Our target was a sensor histidine kinase from an unclassified Streptomyces, and the sequence may represent just one domain of it.

Target sequence: MYGLRPRALDELGLVDAVRQRIAPLRAADGRPLTVTIDAPQRLPPLPAAVEVAAYRVAVEAVTNIARHSDGTTAALTLDLAAPELLRVTVADSGQCTERWTPGVGIQSMYERVEEIGGTLTIHTTPQGATITADLPLVIPA

Starting nanobody: EVQLVESGGGLVQAGGSLRLSCVASGILFDDDMLAWYRQPPGNERDWVATIFDTTKKYADSVKGRFTVSRDNAKNTLYLQMNSLEPEDTATYYCWDNDNDIWGQGTLVTVSS

Predicted complex (target, then binder):
């Protein structure tokens, strides 16, 4: 079980709940963290487990950037990559090879995505890192 | 309910020291990124110090004088403030970055 459902999801929907949660985040040195969010104007109804997983991956990935990135910008994308697939992408512009190694937050993201049949990948380059979570919208019967 | 409660503020003469505490209830700090901010009278809230894992970071104006620390067994964040100057006068706030929760603040007044 993914734990308790954030109240903001019921009140605001996925995109606005994420936006509200990440808006106050700052880099570890107190500088503002600029997060751009690219999402469809409207999302179809999502299964509850997918909605919670998407929210938690987005928030945890951006929080990891806030802790460890030497950049001050991050990009979050929510996309219906296929009719039955929600893709969450979080990218930063910092140097990040060791910031994305296994830890409690990274492991937790893998576990949450795996439990609903999704795939989480992390790609790291000298110019930054990208986390991609592919979340199926149809839970097998 | 989740709360952060600061304490330890007060009036102190320049050159003096104070130790601020911030106790969390309703959540555990765990490995959260925690920070101290301060708001001088009539001014905006300024960053003071941050702690996560073993990393500590400080604003230039307080480096060498202030030390941030945490005690997870007591669910408490600390700020040791030494060699205080009148410009350190402010309301000091505790912030849990990971949960986006602020304390209500504790006033520090440094007299010359």
């Amino acid at each position: 079980m993914y734990g308790l459902r954030p109240r903001a999801l019921d009140e605001l929907g996925l995109v606005d709940a994420v936006r509200q949660r990440i808006a106050p985040l700052r880099a570890a040195d107190g500088r503002p963290l600029t997060v751009t969010i690219d999402a469809p104007q409207r999302l179809p109804p999502l299964p509850a487990a997918v909605e919670v997983a998407a929210y938690r991956v987005a928030v945890e990935a951006v929080t990891n950037i806030a802790r460890h990135s030497d950049g001050t910008t991050a990009a979050l994308t929510l996309d219906l990559a296929a009719p039955e697939l929600l893709r969450v992408t979080v990218a930063d512009s910092g140097q990040c090879t060791e910031r994305w190694t296994p830890g409690v937050g990274i492991q937790s993201m893998y576990e949450r995505v795996e439990e609903i049949g999704g795939t989480l990948t992390i790609h790291t380059t000298p110019q930054g890192a990208t986390i991609t979570a592919d979340l199926p919208l149809v839970i097998p019967a | 309910e989740v709360q952060l409660v600061e304490s330890g503020g007060g009036l102190v003469q320049a050159g003096g020291s104070l130790r601020l505490s911030c106790v969390a209830s309703g959540i555990l700090f765990d490995d959260d990124m925690l920070a101290w901010y301060r708001q001088p009278p009539g001014n905006e809230r300024d960053w003071v110090a941050t702690i996560f894992d073993t990393t500590k970071k400080y604003a230039d104006s307080v480096k060498g004088r202030f030390t941030v620390s945490r005690d997870n067994a007591k669910n408490t964040l600390y700020l040791q403030m030494n060699s205080l100057e009148p410009e350190d006068t402010a309301t000091y706030y505790c912030w849990d970055n990971d949960n986006d929760i602020w304390g209500q603040g504790t006033l520090v007044t440094v007299s010359s």

The site combined a loop, from the target's Pro24 to Gly30, with helical residues including Arg21, Arg67 and His68. It offered several arginines, some small nonpolar side chains and a stretch of loop backbone. No experiments were involved: every structure and every effect on binding was a computational prediction.

In the starting model, the nanobody's framework residues Tyr37 and Trp47 lay against the target loop, as did Thr50 in CDR2 and Trp95 in CDR3. Residues are numbered sequentially along each chain, without an antibody numbering scheme. Each mutant carried one mutation in the nanobody and was compared with the template, meaning the best design up to that point.

## Lys57 to Met

We began in CDR2, where Lys57 rested against the target's Ala28 and Asp29. Changing it to Met was predicted to impair binding, and the mutant had no reliable placement on the target. Methionine is similarly long and flexible but lacks the charged amino group, which may have mattered beside an acidic loop residue.

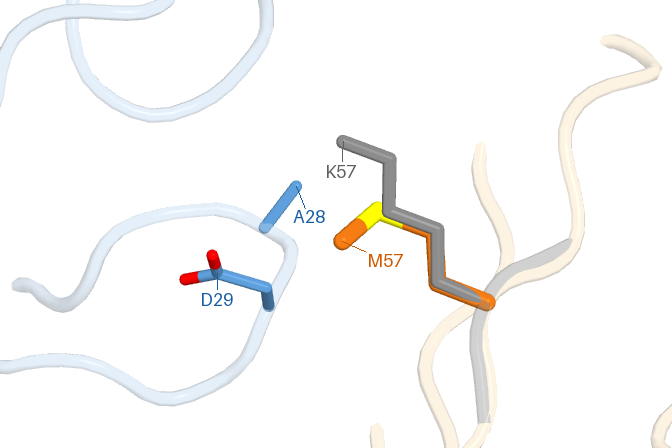
Lys57 to Met near the target's Ala28 and Asp29, with the mutant laid onto the template's pose, the old side chain in gray, the new one in orange and target residues in blue. Here and below, any dashes link polar atoms that lie close in one sampled model; a bond that most other predictions lack is treated as absent in the text.

## Asp53 to Asn

Also in CDR2, Asp53 only grazed the target's His68. With Asn in its place, computed binding went down, and the model could not settle on a complex. So faint a contact hardly explained this, although removing a negative charge near an arginine-rich site was a plausible cause.

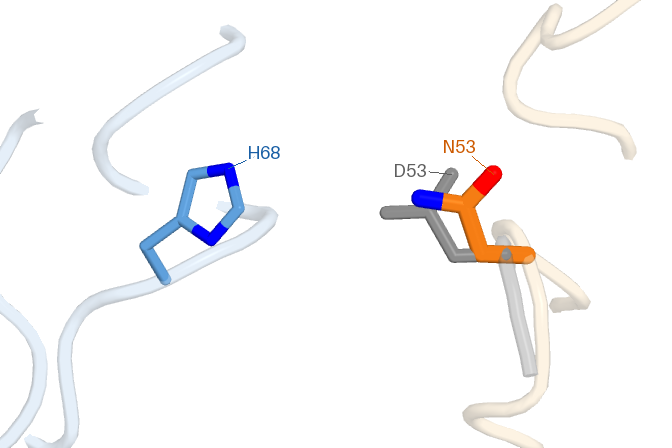
Asp53 to Asn, shown with the target's His68.

## Asp98 to Ile

In CDR3, Asp98 formed a salt bridge with the target's Arg67 and used its backbone to hydrogen-bond to Arg21. The mutation to Ile was predicted to be deleterious. The binding geometry became uncertain, probably because a branched hydrocarbon could not replace the carboxylate as a partner for arginine.

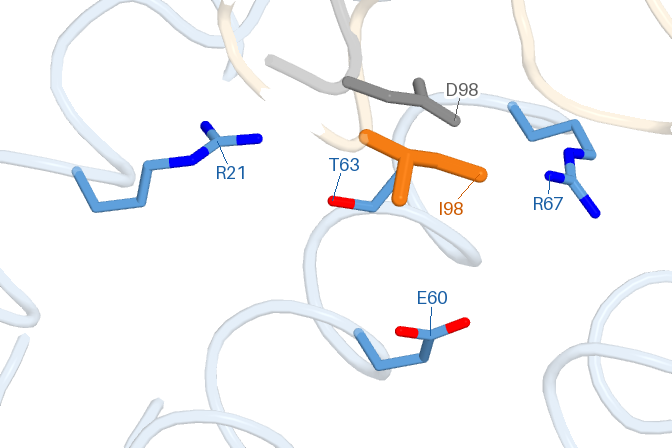
Asp98 to Ile among the target's Arg21, Glu60, Thr63 and Arg67.

## Met33 to Val

Met33, in CDR1, lay against the target's Ala28 and Arg67. Replacing it with Val was expected to reduce affinity, and no convincing complex emerged. Valine may have been too short to reproduce methionine's packing, and it had no polar group to offer the arginine instead.

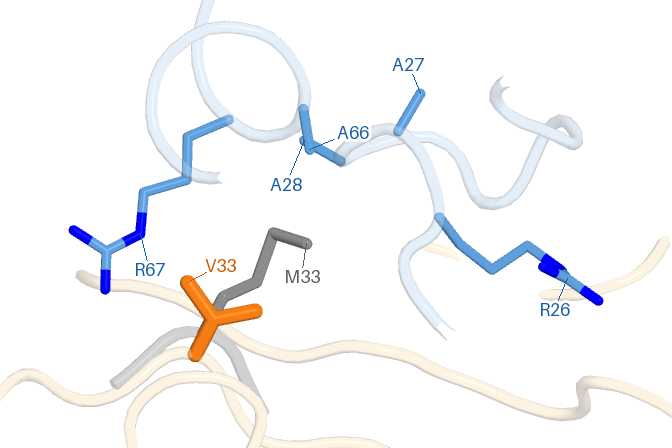
Met33 to Val, with the target's Arg26 to Ala28, Ala66 and Arg67.

## Asn97 to Ile

This mutant changed Asn97 in CDR3, whose backbone hydrogen-bonded to the target's Arg21, to Ile. That was expected to hurt binding, and it left the nanobody's position in doubt. Isoleucine has the same backbone groups, so the cause presumably lay in exchanging a polar amide for a branched, nonpolar side chain.

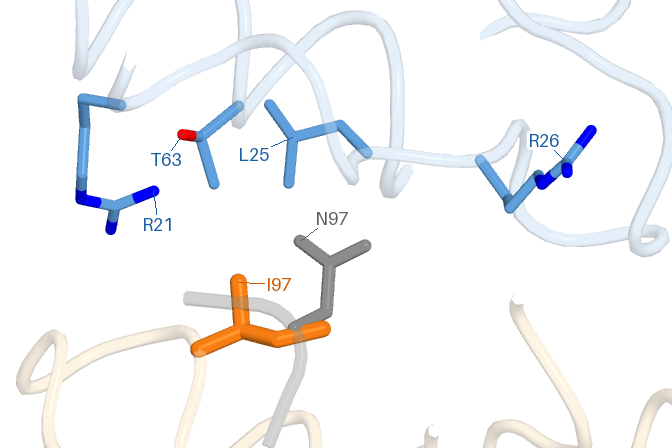
Asn97 to Ile near the target's Arg21, Leu25, Arg26 and Thr63.

## Asp31 to Gln

Back in CDR1, Asp31 made a hydrogen bond from its backbone to the target's Arg67. Computed binding went down when it became Gln, with no dependable model of the complex. A backbone contact did not directly account for that, but the acidic side chain may have helped attract the arginine or shape the CDR.

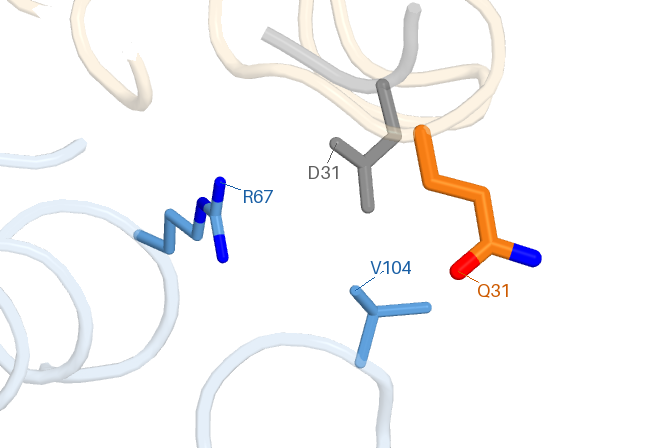
Asp31 to Gln, shown with the target's Arg67 and Val104.

## Phe52 to Glu

The ring of Phe52 in CDR2 touched the target's Ala28, Arg67 and His68, spanning loop and helix. Mutation to Glu was predicted to impair binding, and the docking became unreliable. An acid might seem a natural partner for arginine, but it apparently could not make up for the broad packing surface of the ring.

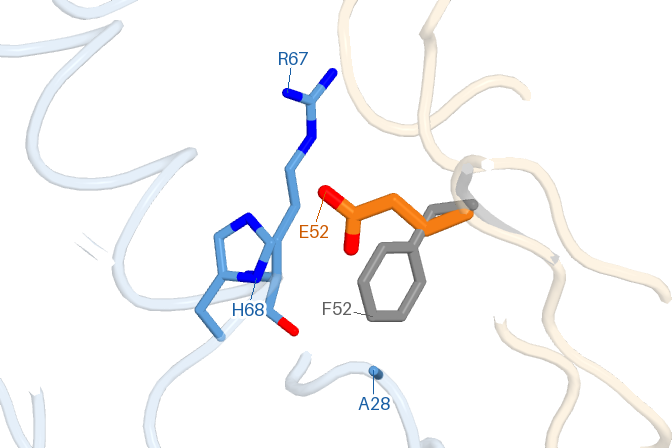
Phe52 to Glu, overlaid on the template's pose beside the target's Ala28, Arg67 and His68.

## Asn97 to Gln

We returned to Asn97, with its backbone bond to the target's Arg21, for a mutation to Gln. This was predicted to be beneficial, and the mutant became the template. Gln97 kept that bond, packed against the target's Leu25 and hydrogen-bonded to the backbone of Arg26. The extra methylene probably brought the amide within reach of the loop, allowing a bond that isoleucine's side chain could not make.

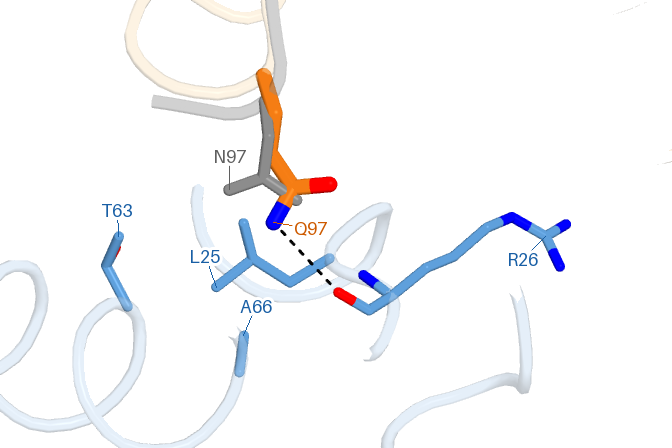
Asn97 to Gln among the target's Leu25, Arg26, Thr63 and Ala66.

## Asp100 to Glu

In the new template, Asp100 in CDR3 only brushed the target's Arg21 and Pro24. Lengthening it to Glu was expected to reduce affinity, and the mutant found no well-defined binding position. The longer acid may simply have pushed its charge toward the nonpolar ring of the proline.

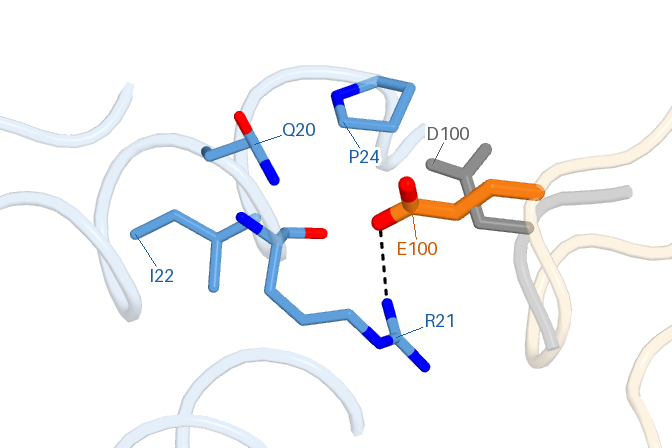
Asp100 to Glu, with the target's Gln20, Arg21, Ile22 and Pro24.

## Asp30 to Glu

The same substitution, Asp to Glu, was made at position 30 in CDR1, which had no consistent contact with the target. It was predicted to be neutral and was not kept. Glu30 made only glancing contact with the target's Val104, as might be expected for a conservative change at the edge of the interface.

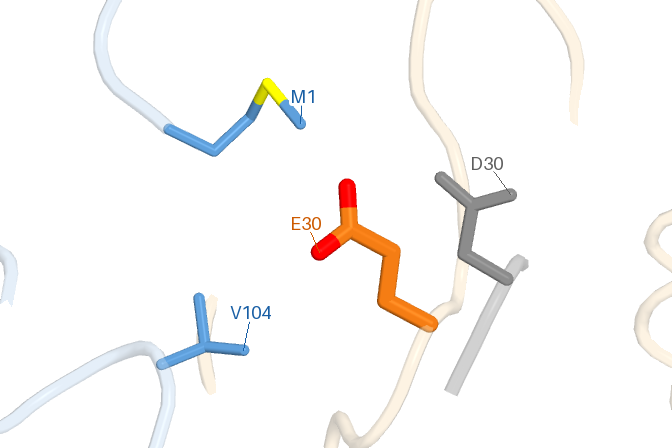
Asp30 to Glu, shown with the target's Met1 and Val104.

## Lys56 to Ile

Lys56 in CDR2 likewise had no lasting partner on the target. With Ile there, computed binding stayed about the same, and so the template was retained. Ile56 did not engage the target either, which likely explained why such a different side chain mattered so little.

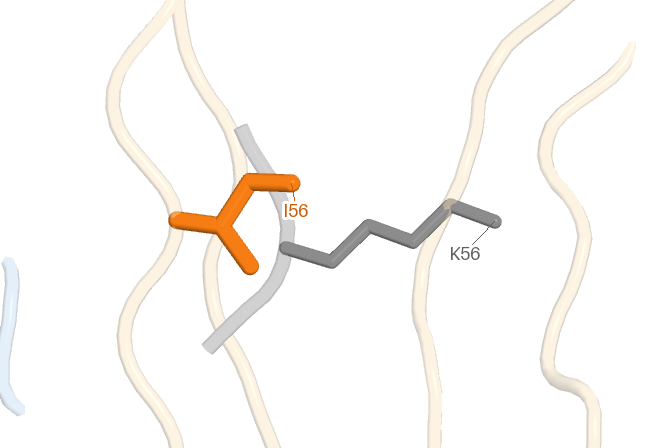
Lys56 to Ile, with no target residue near enough to be drawn.

## Lys57 to Phe

Its neighbor Lys57, which in this template lay against the target's Ala28, was changed to Phe. Computed binding went down sharply, and no trustworthy complex was obtained. Taken with the methionine mutant, this suggested that the position needed lysine's charged, hydrogen-bonding tip. A rigid ring may also have crowded the loop.

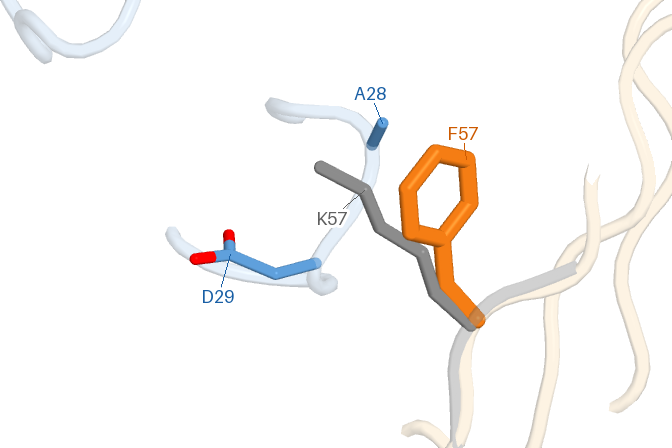
Lys57 to Phe, superimposed on the template's pose near the target's Ala28 and Asp29.

## Asp100 to Trp

Here Asp100, still in light contact with the target's Arg21 and Pro24, became Trp. The change was predicted to be strongly deleterious, leaving the nanobody's placement unresolved. Aromatic rings often pack well against proline and arginine, but the large indole may not have fitted the available space.

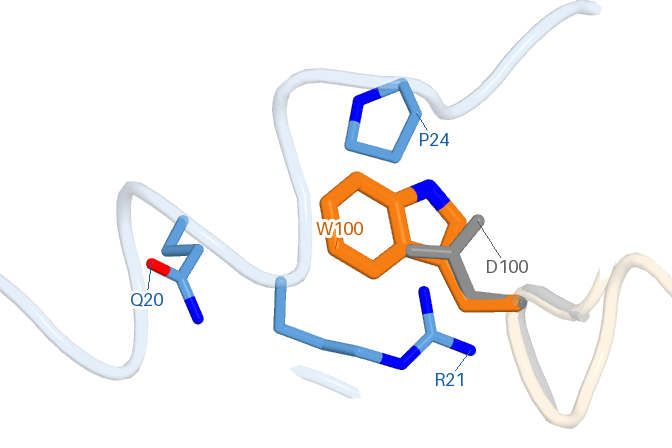
Asp100 to Trp, laid onto the template's pose with the target's Gln20, Arg21 and Pro24.

## Gln97 to Leu

Gln97 packed against the target's Leu25 and hydrogen-bonded to Arg21 and to the backbone of Arg26. Mutating it to Leu was expected to hurt binding badly, and the model lost confidence in the complex. Neither leucine nor isoleucine can hydrogen-bond through its side chain, so the amide appeared to be essential to what glutamine contributed.

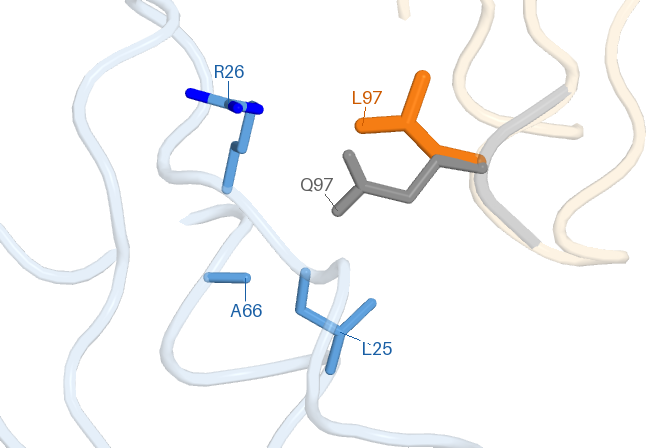
Gln97 to Leu, overlaid on the template's pose near the target's Leu25, Arg26 and Ala66.

## Asp100 to Leu

The next mutant replaced Asp100, at the fringe of the target's Arg21 and Pro24, with Leu. It was expected to enhance affinity and became the template, with Gln97 carried along. Leu100 packed against both target residues. Meanwhile the nanobody's Gln97 gained packing against the target's Arg26 and lost its backbone bond to Arg21. A medium-sized hydrophobic group probably suited the proline and the arginine's aliphatic stem, where the acids were too polar and tryptophan too bulky.

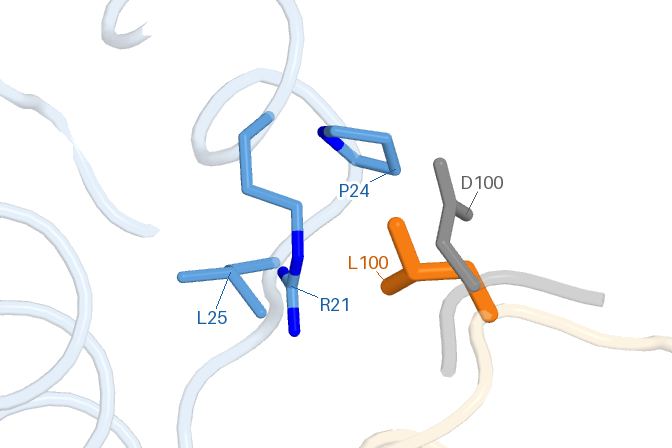
Asp100 to Leu beside the target's Arg21, Pro24 and Leu25.

## Met33 to Asp

Met33, still packed against the target's Ala28 and Arg67, was now changed to Asp. This was predicted to improve binding, and it joined Gln97 and Leu100 in the template. Asp33 no longer touched Ala28, but it packed against Arg67 and formed a salt bridge with it, which valine could not have done.

The surrounding contacts shifted too. The nanobody's Asp53 gained a salt bridge to Arg67 while Asp98 lost its own, and Trp47 and Lys57 picked up packing against the target's Ala28 and Asp29, respectively. The likely advantage was an acidic patch that held Arg67 between CDR1 and CDR2.

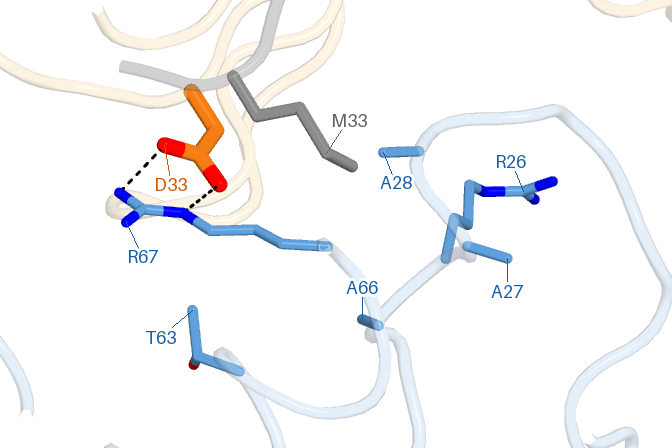
Asp33 in place of Met33, with the target's Arg26 to Ala28, Thr63, Ala66 and Arg67.

## Asp33 to Ala

Asp33, with its packing and salt bridge to the target's Arg67, was then trimmed to Ala. Computed binding went down steeply, and the mutant had no credible bound arrangement. A shorter side chain alone was evidently not what had helped. Like valine, alanine offered neither aspartate's charge nor methionine's reach.

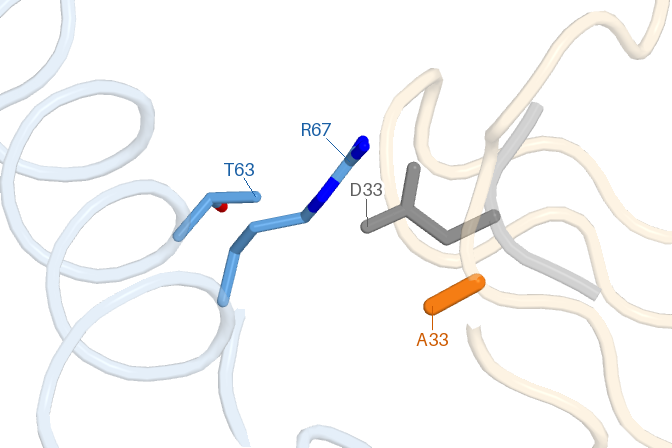
Asp33 to Ala, shown with the target's Thr63 and Arg67.

## Asp53 to Phe

Asp53, now also paired with the target's Arg67, was mutated to Phe. This was predicted to impair binding severely, and the complex could not be modelled with confidence. The ring removed the charge and added bulk. Since even the similarly sized asparagine had fared worse in the starting design, the charge was probably important in itself.

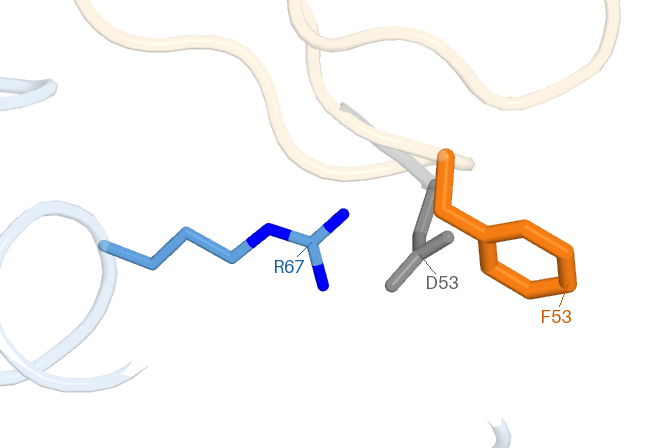
Asp53 to Phe, superimposed on the template's pose beside the target's Arg67.

## What this target wanted

The best design carried Met33 to Asp, Asn97 to Gln and Asp100 to Leu. Its computed binding was far better than that of the starting nanobody, although confidence in the modelled interface was only moderate.

Final nanobody: EVQLVESGGGLVQAGGSLRLSCVASGILFDDDDLAWYRQPPGNERDWVATIFDTTKKYADSVKGRFTVSRDNAKNTLYLQMNSLEPEDTATYYCWDQDNLIWGQGTLVTVSS

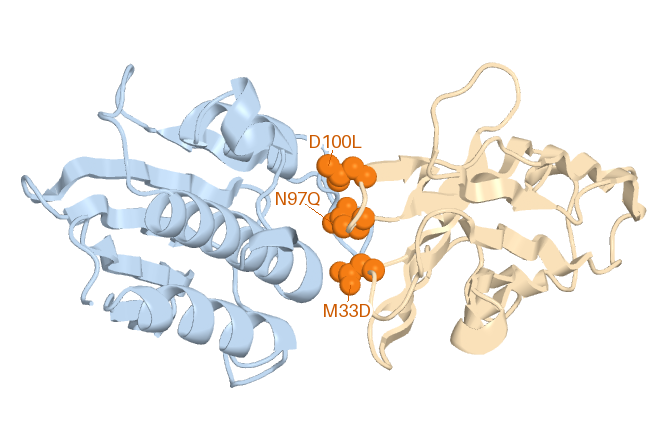
The final complex, with the target in pale blue, the nanobody in pale orange and the side chains that differ from the start as orange spheres.

Around the target's Arg67, the predictions favored short acids at nanobody positions 33 and 53, with the aromatic Phe52 spanning Ala28, Arg67 and His68. They also favored keeping Lys57, which in the final model lay against the loop and hydrogen-bonded to the backbone of Arg67. Asp31 and Asp98 were each preferred to the one alternative tried.

In CDR3, they favored glutamine's long amide at position 97, reaching the backbone of the target's Arg26, and a medium-sized hydrophobic residue at position 100, against Arg21 and Pro24. The nanobody's Tyr37, Trp95 and Trp102 packed around Arg26, while Trp47 and Thr50 held the loop near Ala28, but none of these was mutated. Positions 30 and 56 tolerated the changes tried.

The predictions argued against removing the acids near Arg67, putting small nonpolar residues at position 33, replacing the ring at 52 with an acid, placing hydrophobic residues at 57 or 97, and using an acid or a very large ring at 100.